The surface that this nanobody covers on its target, a DUF6455 family protein from Phyllobacteriaceae, has two parts. One is a helical stretch bearing glutamates, interrupted by a short loop of small, nonpolar residues. The other runs from the end of a later helix into a loop rich in small side chains. All structures and binding outcomes described here are computer predictions, with no measurement behind them.

Target sequence: MGNLADRIGAKARNMSEMFEQCGVAPTALAMDRLGFTLAAAARSCMLCPAEKECRLWLDLQGSAGRADPPSFCPNAGRIHRARELAL

Starting nanobody (VHH): QVQLVESGGGLVQAGDSLRLSCAASGRTFGLAVTAWFRQAPGKEREFVAAIKGLSGKTYYADSVRGRFTISKDNAKNTVNLRMNSLKSEDTAIYYCAAVRYGGYYDAEDPNSMDYWGQGTQVTVSS

Backbone model:
């Protein structure tokens, strides 16, 4: 188990990779709702108990993009909303 | 919206190294993946390597794995292909390509690409 800074960094990377894999542009996420969406997404990942499942799912993704988010992901709703808004 | 310009091609001998660059301009924040493809005379365009825009995860065709390295330089808005241990079968026109966020894509499929550069010739002599 790494120190707190390492765990925060890993969760932030996992979050960013999840949005990327599901087809959500980084700028769209950062600008949505004056940044509240990004803040809420980050908080959800920090509290998420499924970090290992997330890392495994991300590592298994191939070269294809715009995957549907896995059911364990607390950001699934935010991802679906971003894609509906063509963000 | 996005323009891609390749550079760095040329004539080299087998065993040499060469570095290709793909300069992107325009709305580059919207690019999910940038990839290199190549087309030898009489053959279909084939996948070489790809890199994801945010995570930087890389993918390589089996024929180039271990010899070629794709990387990105965000400050210069370039994606580079370092080609080591070149062989005559690497002779081809090399194309830079990219796909936007939002749609389904396969980074290894040329039909998924939204933007293409003009290509740069790489010739490897024996």
């Amino acid at each position: 188990m790494g120190n707190l800074a390492d765990r925060i960094g890993a969760k932030a990377r996992n979050m960013s990779e999840m949005f990327e894999q599901c087809g959500v542009a980084p700028t769209a996420l950062a600008m949505d709702r004056l940044g509240f969406t990004l803040a809420a997404a980050a908080r959800s990942c920090m509290l998420c108990p499924a970090e290992k499942e997330c890392r495994l799912w991300l590592d298994l993704q191939g070269s294809a993009g715009r995957a549907d988010p896995p059911s364990f992901c607390p950001n699934a709703g935010r991802i679906h909303r971003a894609r509906e808004l063509a963000l | 919206q996005v323009q891609l310009v390749e550079s760095g091609g040329g004539l080299v001998q087998a065993g040499d190294s060469l570095r290709l660059s793909c300069a992107a301009s325009g709305r580059t924040f919207g690019l999910a993946v940038t990839a290199w493809f190549r087309q030898a005379p009489g053959k279909e365009r084939e996948f070489v390597a790809a890199i994801k825009g945010l995570s930087g995860k890389t993918y390589y065709a089996d024929s180039v794995r271990g010899r070629f390295t794709i990387s990105k330089d965000n400050a210069k808005n370039t994606v580079n292909l370092r080609m080591n241990s070149l062989k005559s079968e690497d002779t081809a026109i090399y194309y830079c390509a990219a796909v936007r966020y939002g749609g389904y894509y396969d980074a290894e499929d040329p039909n998924s690409m939204d933007y293409w550069g003009q290509g740069t010739q790489v010739t490897v002599s024996s």

Residues are numbered sequentially along each chain, without an antibody numbering scheme. At the start, the binder's CDR2 lies against target Ser16, Glu17, Glu20 and Gln21 and reaches across to Gln61 through Ser63. CDR3 meets target Glu20, the segment from Gly23 to Pro26 and the loop from Ser63 to Arg66, while CDR1 touches Thr27. Each variant is made from the current lead, initially this starting design, and compared with it.

## Variant 1: Leu54Asn, Ser55Lys, Ala107Asn

With Leu54Asn and Ser55Lys in CDR2 and Ala107Asn in CDR3, predicted affinity falls sharply. In the lead, Leu54 rests on target Ser16 and Glu20, Ser55 hydrogen-bonds to Glu20, and Ala107 sits against Ser63. The variant cannot be placed reliably on the target, so its contacts are unknown and no single replacement can be blamed.

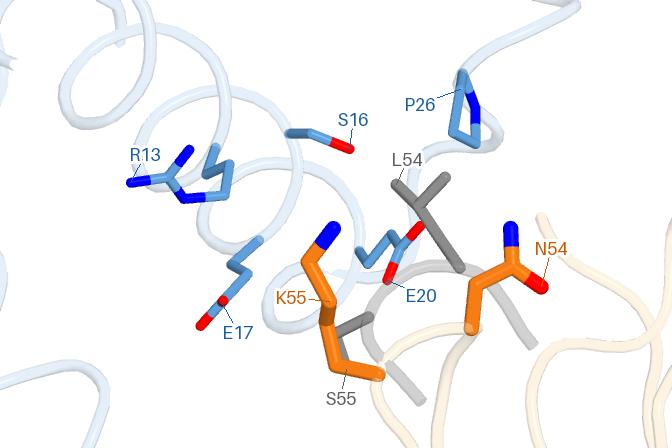
Leu54Asn and Ser55Lys near target Ser16, Glu17 and Glu20, with old side chains gray, new ones orange and target residues blue. The close-ups each come from a single predicted structure, whose polar contacts are dashed; the text goes by what most predictions agree on, which may be fewer bonds.

## Variant 2: Glu108Leu

Glu108Leu in CDR3 leaves predicted affinity about the same. Glutamate and leucine both lie against target Ser63, which suggests that this contact does not depend on a negative charge. The starting design remains the lead.

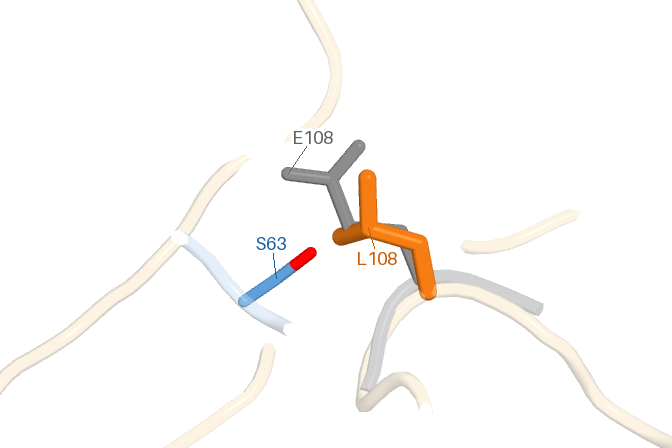
Glu108Leu beside target Ser63.

## Variant 3: Leu54Phe

The modelled interface improves with Leu54Phe in CDR2. Phenylalanine keeps leucine's packing against target Ser16 and Glu20, along with the backbone hydrogen bond to Glu20, and also reaches Pro26. Aromatic rings pair well with the nonpolar ring of proline, so the added reach is a likely source of the gain. This variant becomes the current lead.

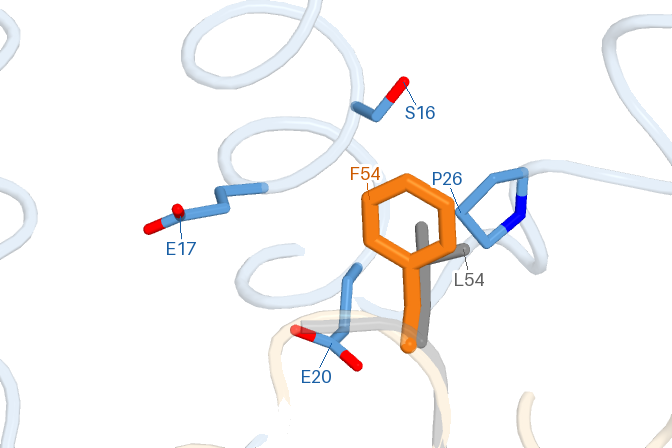
Leu54Phe with target Ser16, Glu17, Glu20 and Pro26.

## Variant 4: Lys57Arg

Lys57Arg in CDR2 makes no appreciable difference to the modelled interaction. Lysine hydrogen-bonds to the backbone of target Asp59 and Gln61, and arginine extends this to Leu58. It also comes close to the target's Arg55, where repulsion between positive charges may offset the benefit. The lead keeps lysine.

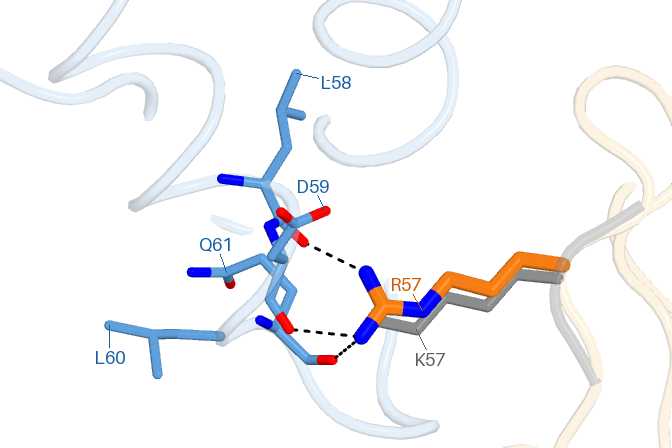
Lys57Arg beside target Leu58 through Gln61.

## Variant 5: Phe29Ser, Val33Leu, Lys57Arg, Gly103Tyr

Combining Phe29Ser and Val33Leu in CDR1, Lys57Arg in CDR2 and Gly103Tyr in CDR3 is predicted to stabilize the complex. Arg57 bonds to the backbone of target Leu58, Asp59 and Gln61 and now packs against Asp59. The other new residues only graze the target, while binder Asp106 and Glu108 lose hydrogen bonds to Ser63. Since Lys57Arg alone changes little, the contacts offer no clear explanation. All four replacements pass into the new lead.

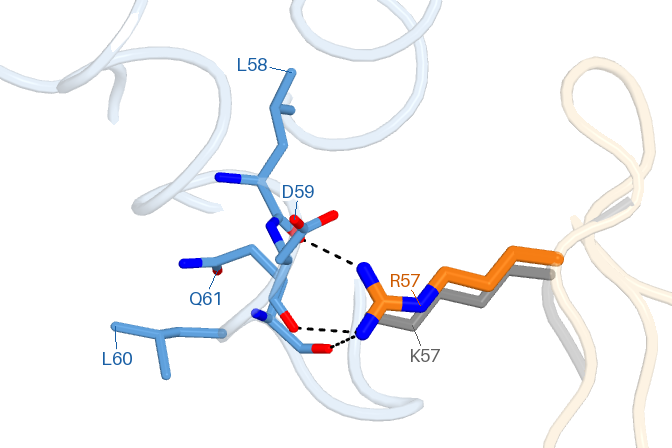
Lys57Arg with target Leu58, Asp59, Leu60 and Gln61.

## Variant 6: Ser29Gly, Tyr59Trp, Tyr104Phe

Predicted affinity holds steady with Ser29Gly, Tyr59Trp and Tyr104Phe, one in each CDR. Tryptophan still covers target Gly62 and Ser63 but lacks tyrosine's hydrogen bond to the Gly62 backbone. The ring at binder position 104 shifts from target Ala64 to Arg66, and position 29 stays peripheral. These effects may be small or may cancel, and the lead is unchanged.

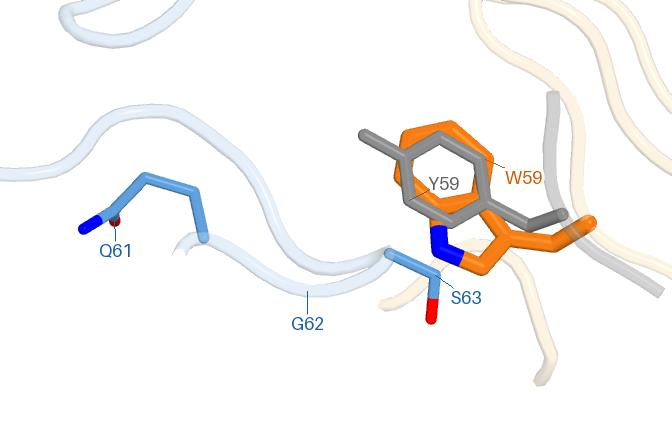
Tyr59Trp beside target Gln61, Gly62 and Ser63.

## Variant 7: Ser29His

After Ser29His in CDR1, the modelled interaction is about as strong as before. Serine brushes target Ala25 and Thr27, and histidine only Thr27, so neither appears to contribute much at this edge of the site. Serine stays.

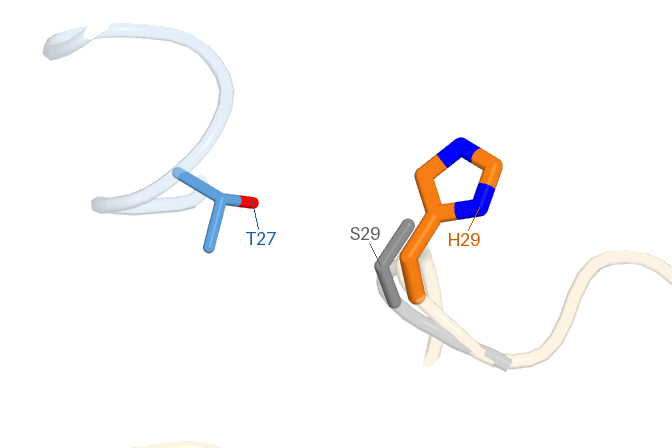
Ser29His near target Thr27.

## Variant 8: Tyr101Gln

The modelled interaction gets weaker with Tyr101Gln in CDR3. Tyrosine spans target Glu20 and the segment from Gly23 to Pro26, whereas glutamine covers only Gly23, Val24 and Ala25. A flexible, polar amide is probably a poorer partner than a broad ring for this largely nonpolar patch.

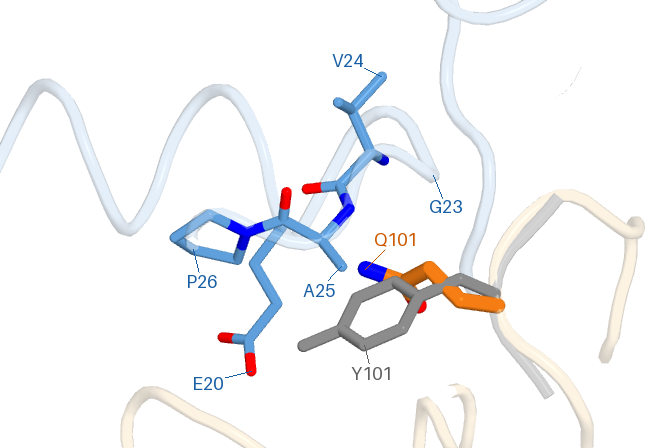
Tyr101Gln with target Glu20 and Gly23 through Pro26.

## Variant 9: Tyr101Arg

Tyr101Arg is predicted to destabilize the complex severely. Of the patch that tyrosine covers, arginine retains only target Ala25, and it forms a hydrogen bond to the backbone of the target's terminal Leu87. That bond evidently cannot make up for leaving most of the patch uncovered. The lead retains Tyr101.

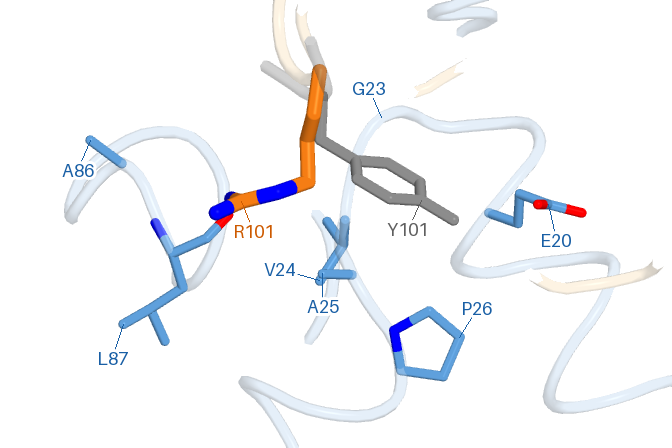
Tyr101Arg with target Glu20, Gly23 through Pro26, and Leu87.

## Variant 10: Ser29Leu, Tyr104Asn, Tyr105Pro

When Ser29Leu in CDR1 joins Tyr104Asn and Tyr105Pro in CDR3, predicted affinity is much lower. The tyrosines' packing against target Ala64 and Gly65 disappears, and binder Tyr101 loses its contact with Gly23. Pro105 keeps a backbone hydrogen bond with Gly65, Asn104 bonds to the Arg66 backbone, and Leu29 merely skims Thr27. Hydrogen bonds alone seem a poor substitute for the lost packing, though the replacements are not tested separately.

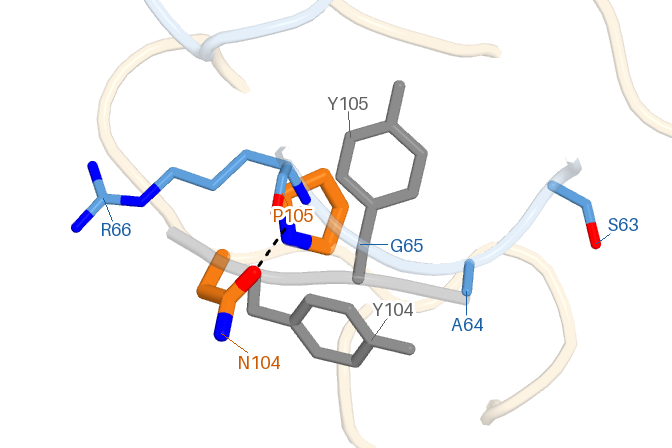
Tyr104Asn and Tyr105Pro along target Ser63 through Arg66.

## Variant 11: Ser55Lys

With Ser55Lys alone in CDR2, the modelled interface deteriorates greatly. Serine fits against target Glu17 and hydrogen-bonds to Glu20 through both backbone and side chain. Lysine trades these contacts for a salt bridge to Glu17 and approaches the target's positively charged Arg55. Binder Lys52 and Phe54 also lose packing against Glu20, and Phe54 against Ser16. A long side chain thus appears to disrupt its neighbors, even though its charge complements the acidic helix.

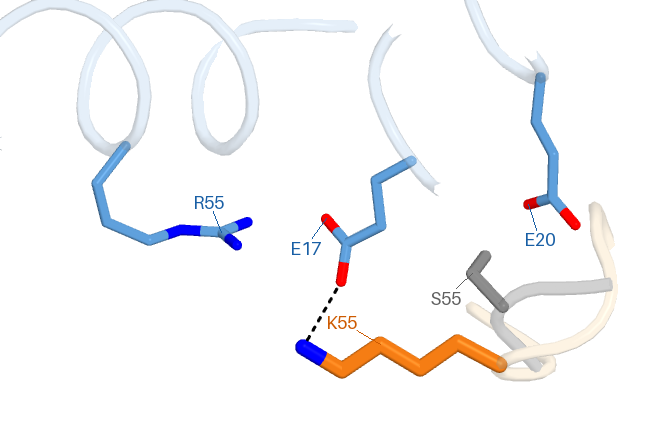
Ser55Lys among target Glu17, Glu20 and Arg55.

## Variant 12: Gly53Tyr

Predicted affinity falls with Gly53Tyr in CDR2. Both residues make only marginal contact with target Glu20, so the contacts do not account for the loss. Glycine may permit a loop shape that a bulky residue disfavors, and the lead keeps it.

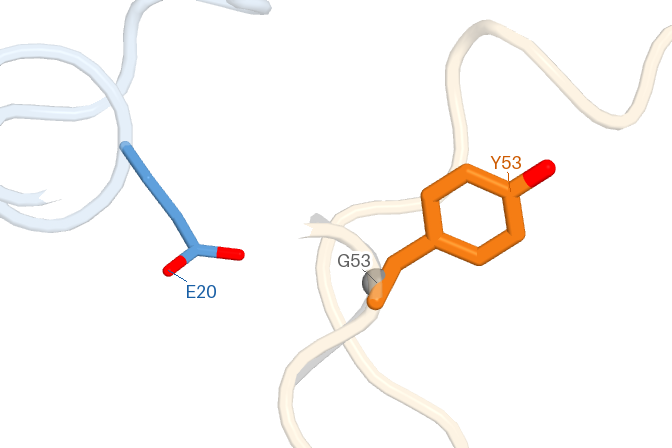
Gly53Tyr near target Glu20.

## Variant 13: Lys52Arg, Tyr103Glu, Tyr105Gln, Glu108Ser

Lys52Arg in CDR2, together with Tyr103Glu, Tyr105Gln and Glu108Ser in CDR3, makes the modelled interaction weaker. Arg52 stays against target Glu20 but exchanges lysine's hydrogen bond to Gln21 for bonds to the backbone of Ser63 and Gly65. Gln105 gives up packing against Ala64 and Gly65, and its backbone bond moves to Arg66. Positions 103 and 108 remain marginal. Binder Tyr59 and Ala107 also lose hydrogen bonds to this target loop, suggesting that the combination disturbs the fit along it.

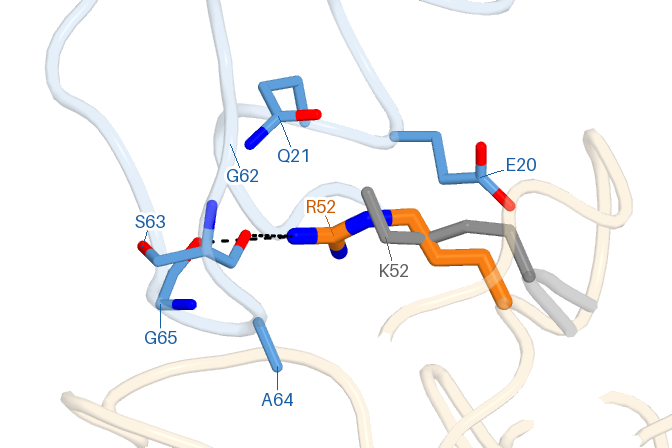
Lys52Arg with target Glu20, Gln21 and Gly62 through Gly65.

## Variant 14: Ala32Val, Phe54Gly, Arg57Leu, Tyr101Phe

Ala32Val, Phe54Gly, Arg57Leu and Tyr101Phe, spread over all three CDRs, give far lower predicted affinity. Gly54 keeps the backbone bond to target Glu20 but has no side chain to cover Ser16, Glu20 and Pro26. Leu57 cannot reproduce arginine's hydrogen bonds to the target backbone. Phe101 preserves tyrosine's contacts and position 32 still only grazes Glu20, so the CDR2 replacements are the likelier causes.

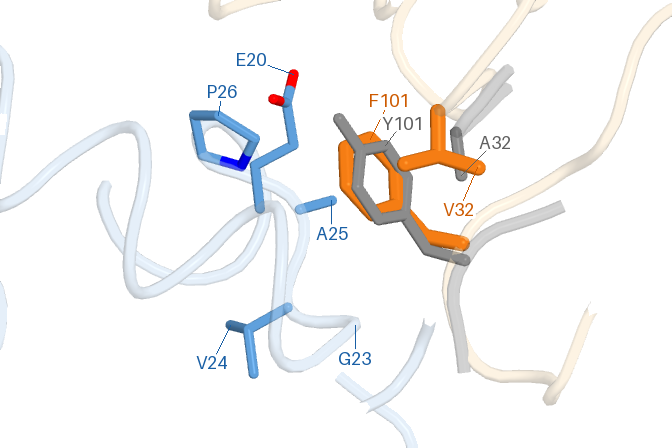
Tyr101Phe and Ala32Val with target Glu20 and Gly23 through Pro26.

## Variant 15: Leu33Tyr, Phe54Trp, Tyr101Arg

The modelled interface deteriorates badly with Leu33Tyr, Phe54Trp and Tyr101Arg. No dependable arrangement of the complex emerges, so the new contacts cannot be read. Tyr101Arg is very damaging by itself and could suffice here, which leaves open whether tyrosine fits at 33 or tryptophan at 54.

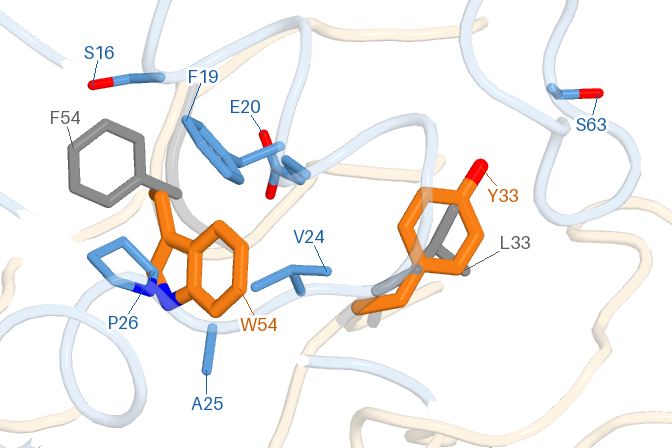
Phe54Trp and Leu33Tyr with target residues including Ser16, Glu20, Pro26 and Ser63.

## Variant 16: Tyr101Leu, Tyr104Lys, Glu108Thr

The CDR3 replacements Tyr101Leu, Tyr104Lys and Glu108Thr leave predicted affinity essentially unchanged. Leu101 covers only target Gly23 and Ala25, while binder Phe54 gains Ala25 and loses Ser16. Lys104 lies against target Arg66 despite their like charges, Thr108 scarcely meets Ser63, and binder Asp106 regains its bond to Ser63.

Leucine covers less than glutamine does at 101, yet this variant fares better. Nonpolar character may therefore matter more than reach, although the accompanying replacements could be compensating. The current lead stands.

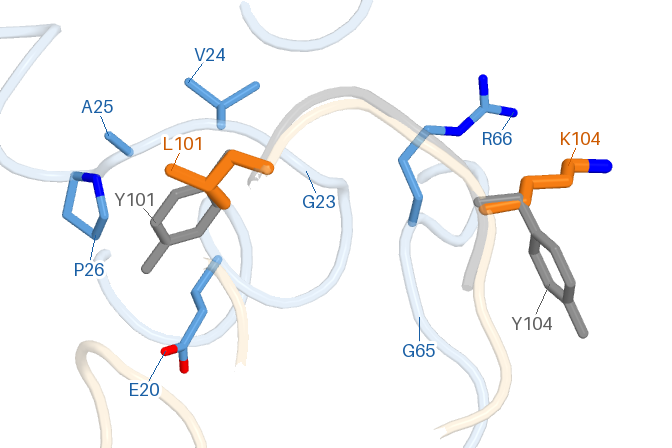
Tyr101Leu and Tyr104Lys with target Glu20, Gly23 through Pro26, Gly65 and Arg66.

## Variant 17: Ser29Phe, Gly30Ser, Tyr101Arg

With Ser29Phe and Gly30Ser in CDR1 and Tyr101Arg in CDR3, the modelled interaction gets much weaker. Neither CDR1 residue makes lasting contact with the target, and Arg101 again packs only against Ala25. The result matches that of Tyr101Arg alone, making it the probable cause.

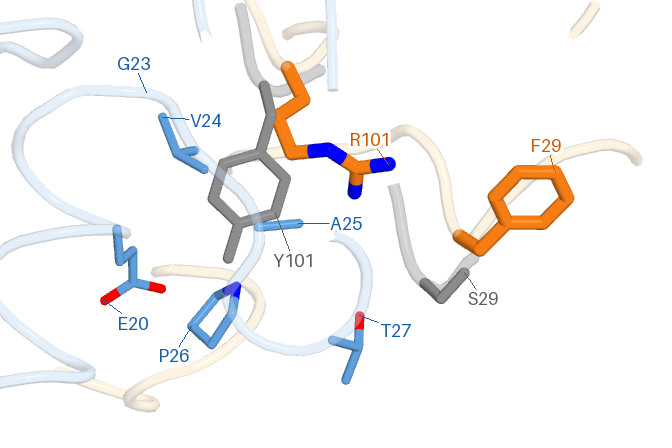
Tyr101Arg and Ser29Phe with target Glu20 and Gly23 through Thr27.

## Variant 18: Thr28Asp, Leu33Arg, Tyr104Asn, Tyr105Pro

Thr28Asp and Leu33Arg in CDR1, combined with Tyr104Asn and Tyr105Pro in CDR3, are predicted to destabilize the complex greatly. Asp28 stays off the target and Arg33 only brushes the Ser63 to Arg66 loop. Asn104 and Pro105 hydrogen-bond to that loop, but the tyrosines' packing is gone. Elsewhere, binder Glu108 gains a bond to Ser63 and Arg57 loses its bond to Gln61. The CDR3 pair, shared with variant 10, is the likely cause, through lost packing or proline's restriction of the backbone.

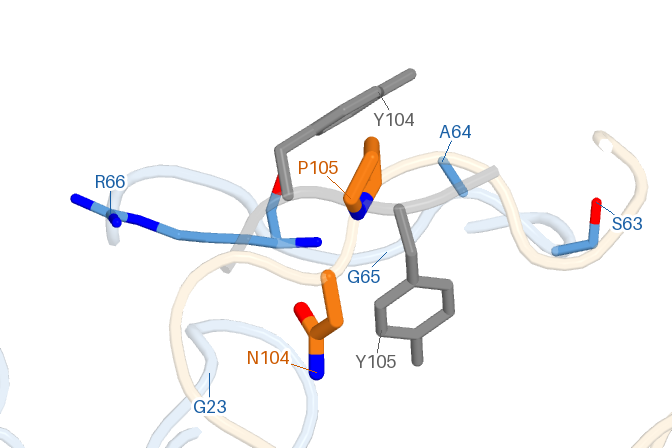
Tyr105Pro and Tyr104Asn with target Gly23 and Ser63 through Arg66.

## Variant 19: Tyr103Glu, Glu108Tyr, Met113Tyr

Predicted affinity rises with Tyr103Glu, Glu108Tyr and Met113Tyr in CDR3. Tyr108 settles against target Ser63, which glutamate hardly reaches in the lead. Glu103 only grazes target Arg66, though their opposite charges may attract, and Tyr113 makes no persistent contact. Binder Tyr104 and Asp106 gain hydrogen bonds to Arg66 and Ser63, respectively. Meanwhile, binder Arg57 loses its bonds to target Leu58 and Asp59, and binder Tyr59 its packing against Gly62. A closer CDR3 fit may outweigh these losses, but no replacement can be credited individually. All three are carried forward.

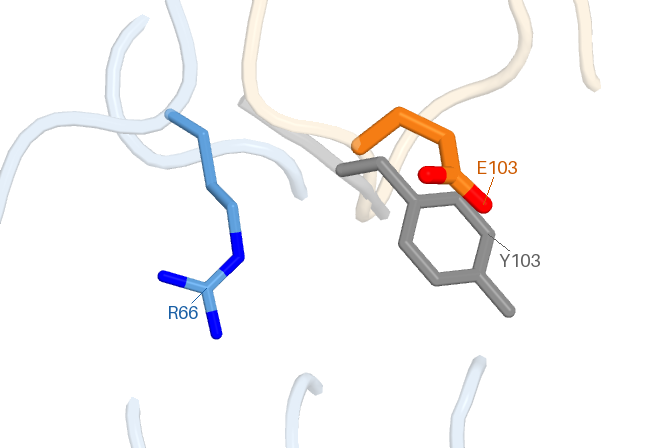
Tyr103Glu near target Arg66.

## The resulting design

Variant 19 is the best design overall, with far higher predicted affinity than the start. It carries Phe29Ser, Val33Leu, Leu54Phe, Lys57Arg, Gly103Glu, Glu108Tyr and Met113Tyr, and its interface is modelled with confidence.

Final sequence: QVQLVESGGGLVQAGDSLRLSCAASGRTSGLALTAWFRQAPGKEREFVAAIKGFSGRTYYADSVRGRFTISKDNAKNTVNLRMNSLKSEDTAIYYCAAVRYGEYYDAYDPNSYDYWGQGTQVTVSS

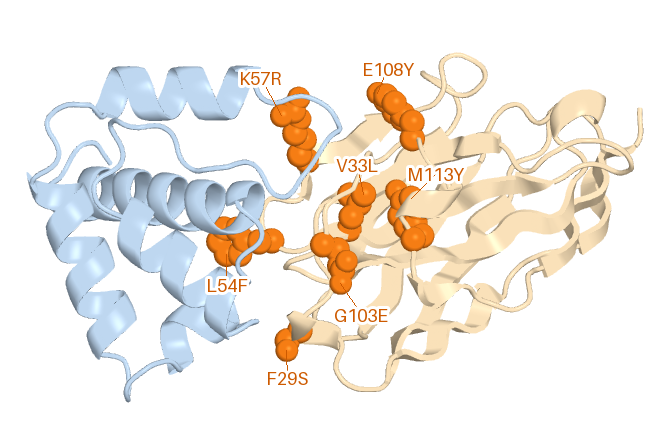
The whole final complex, with the target pale blue, the binder pale orange and side chains that differ from the start as orange spheres.

## What the target asks of a binder

Around target Glu20, the predictions favor a closely fitted CDR2: phenylalanine at 54 to reach Pro26, a small hydrogen-bonding serine at 55, and glycine at 53. Leu54Phe is the only gain traced to a single replacement. Binder Lys52 bonds to target Gln21, and either lysine or arginine at 57 can bond to the Gln61 backbone.

Over target Gly23 to Pro26, they favor a largely nonpolar side chain at binder position 101. Tyrosine is best supported, while leucine is tolerated in one combination. Along target Gly62 to Arg66, the favored design packs tyrosines at 59, 104, 105 and 108, supported by hydrogen bonds from Gly102, Asp106 and Ala107. Positions 59, 104 and 108 accept some variation, as does the peripheral position 29.

The predictions argue against lysine at 55, tyrosine at 53, arginine or glutamine at 101, asparagine and proline together at 104 and 105, and probably removal of the CDR2 side-chain contacts at 54 and 57. On this surface, they favor preserving close packing over trading it for a new hydrogen bond or salt bridge.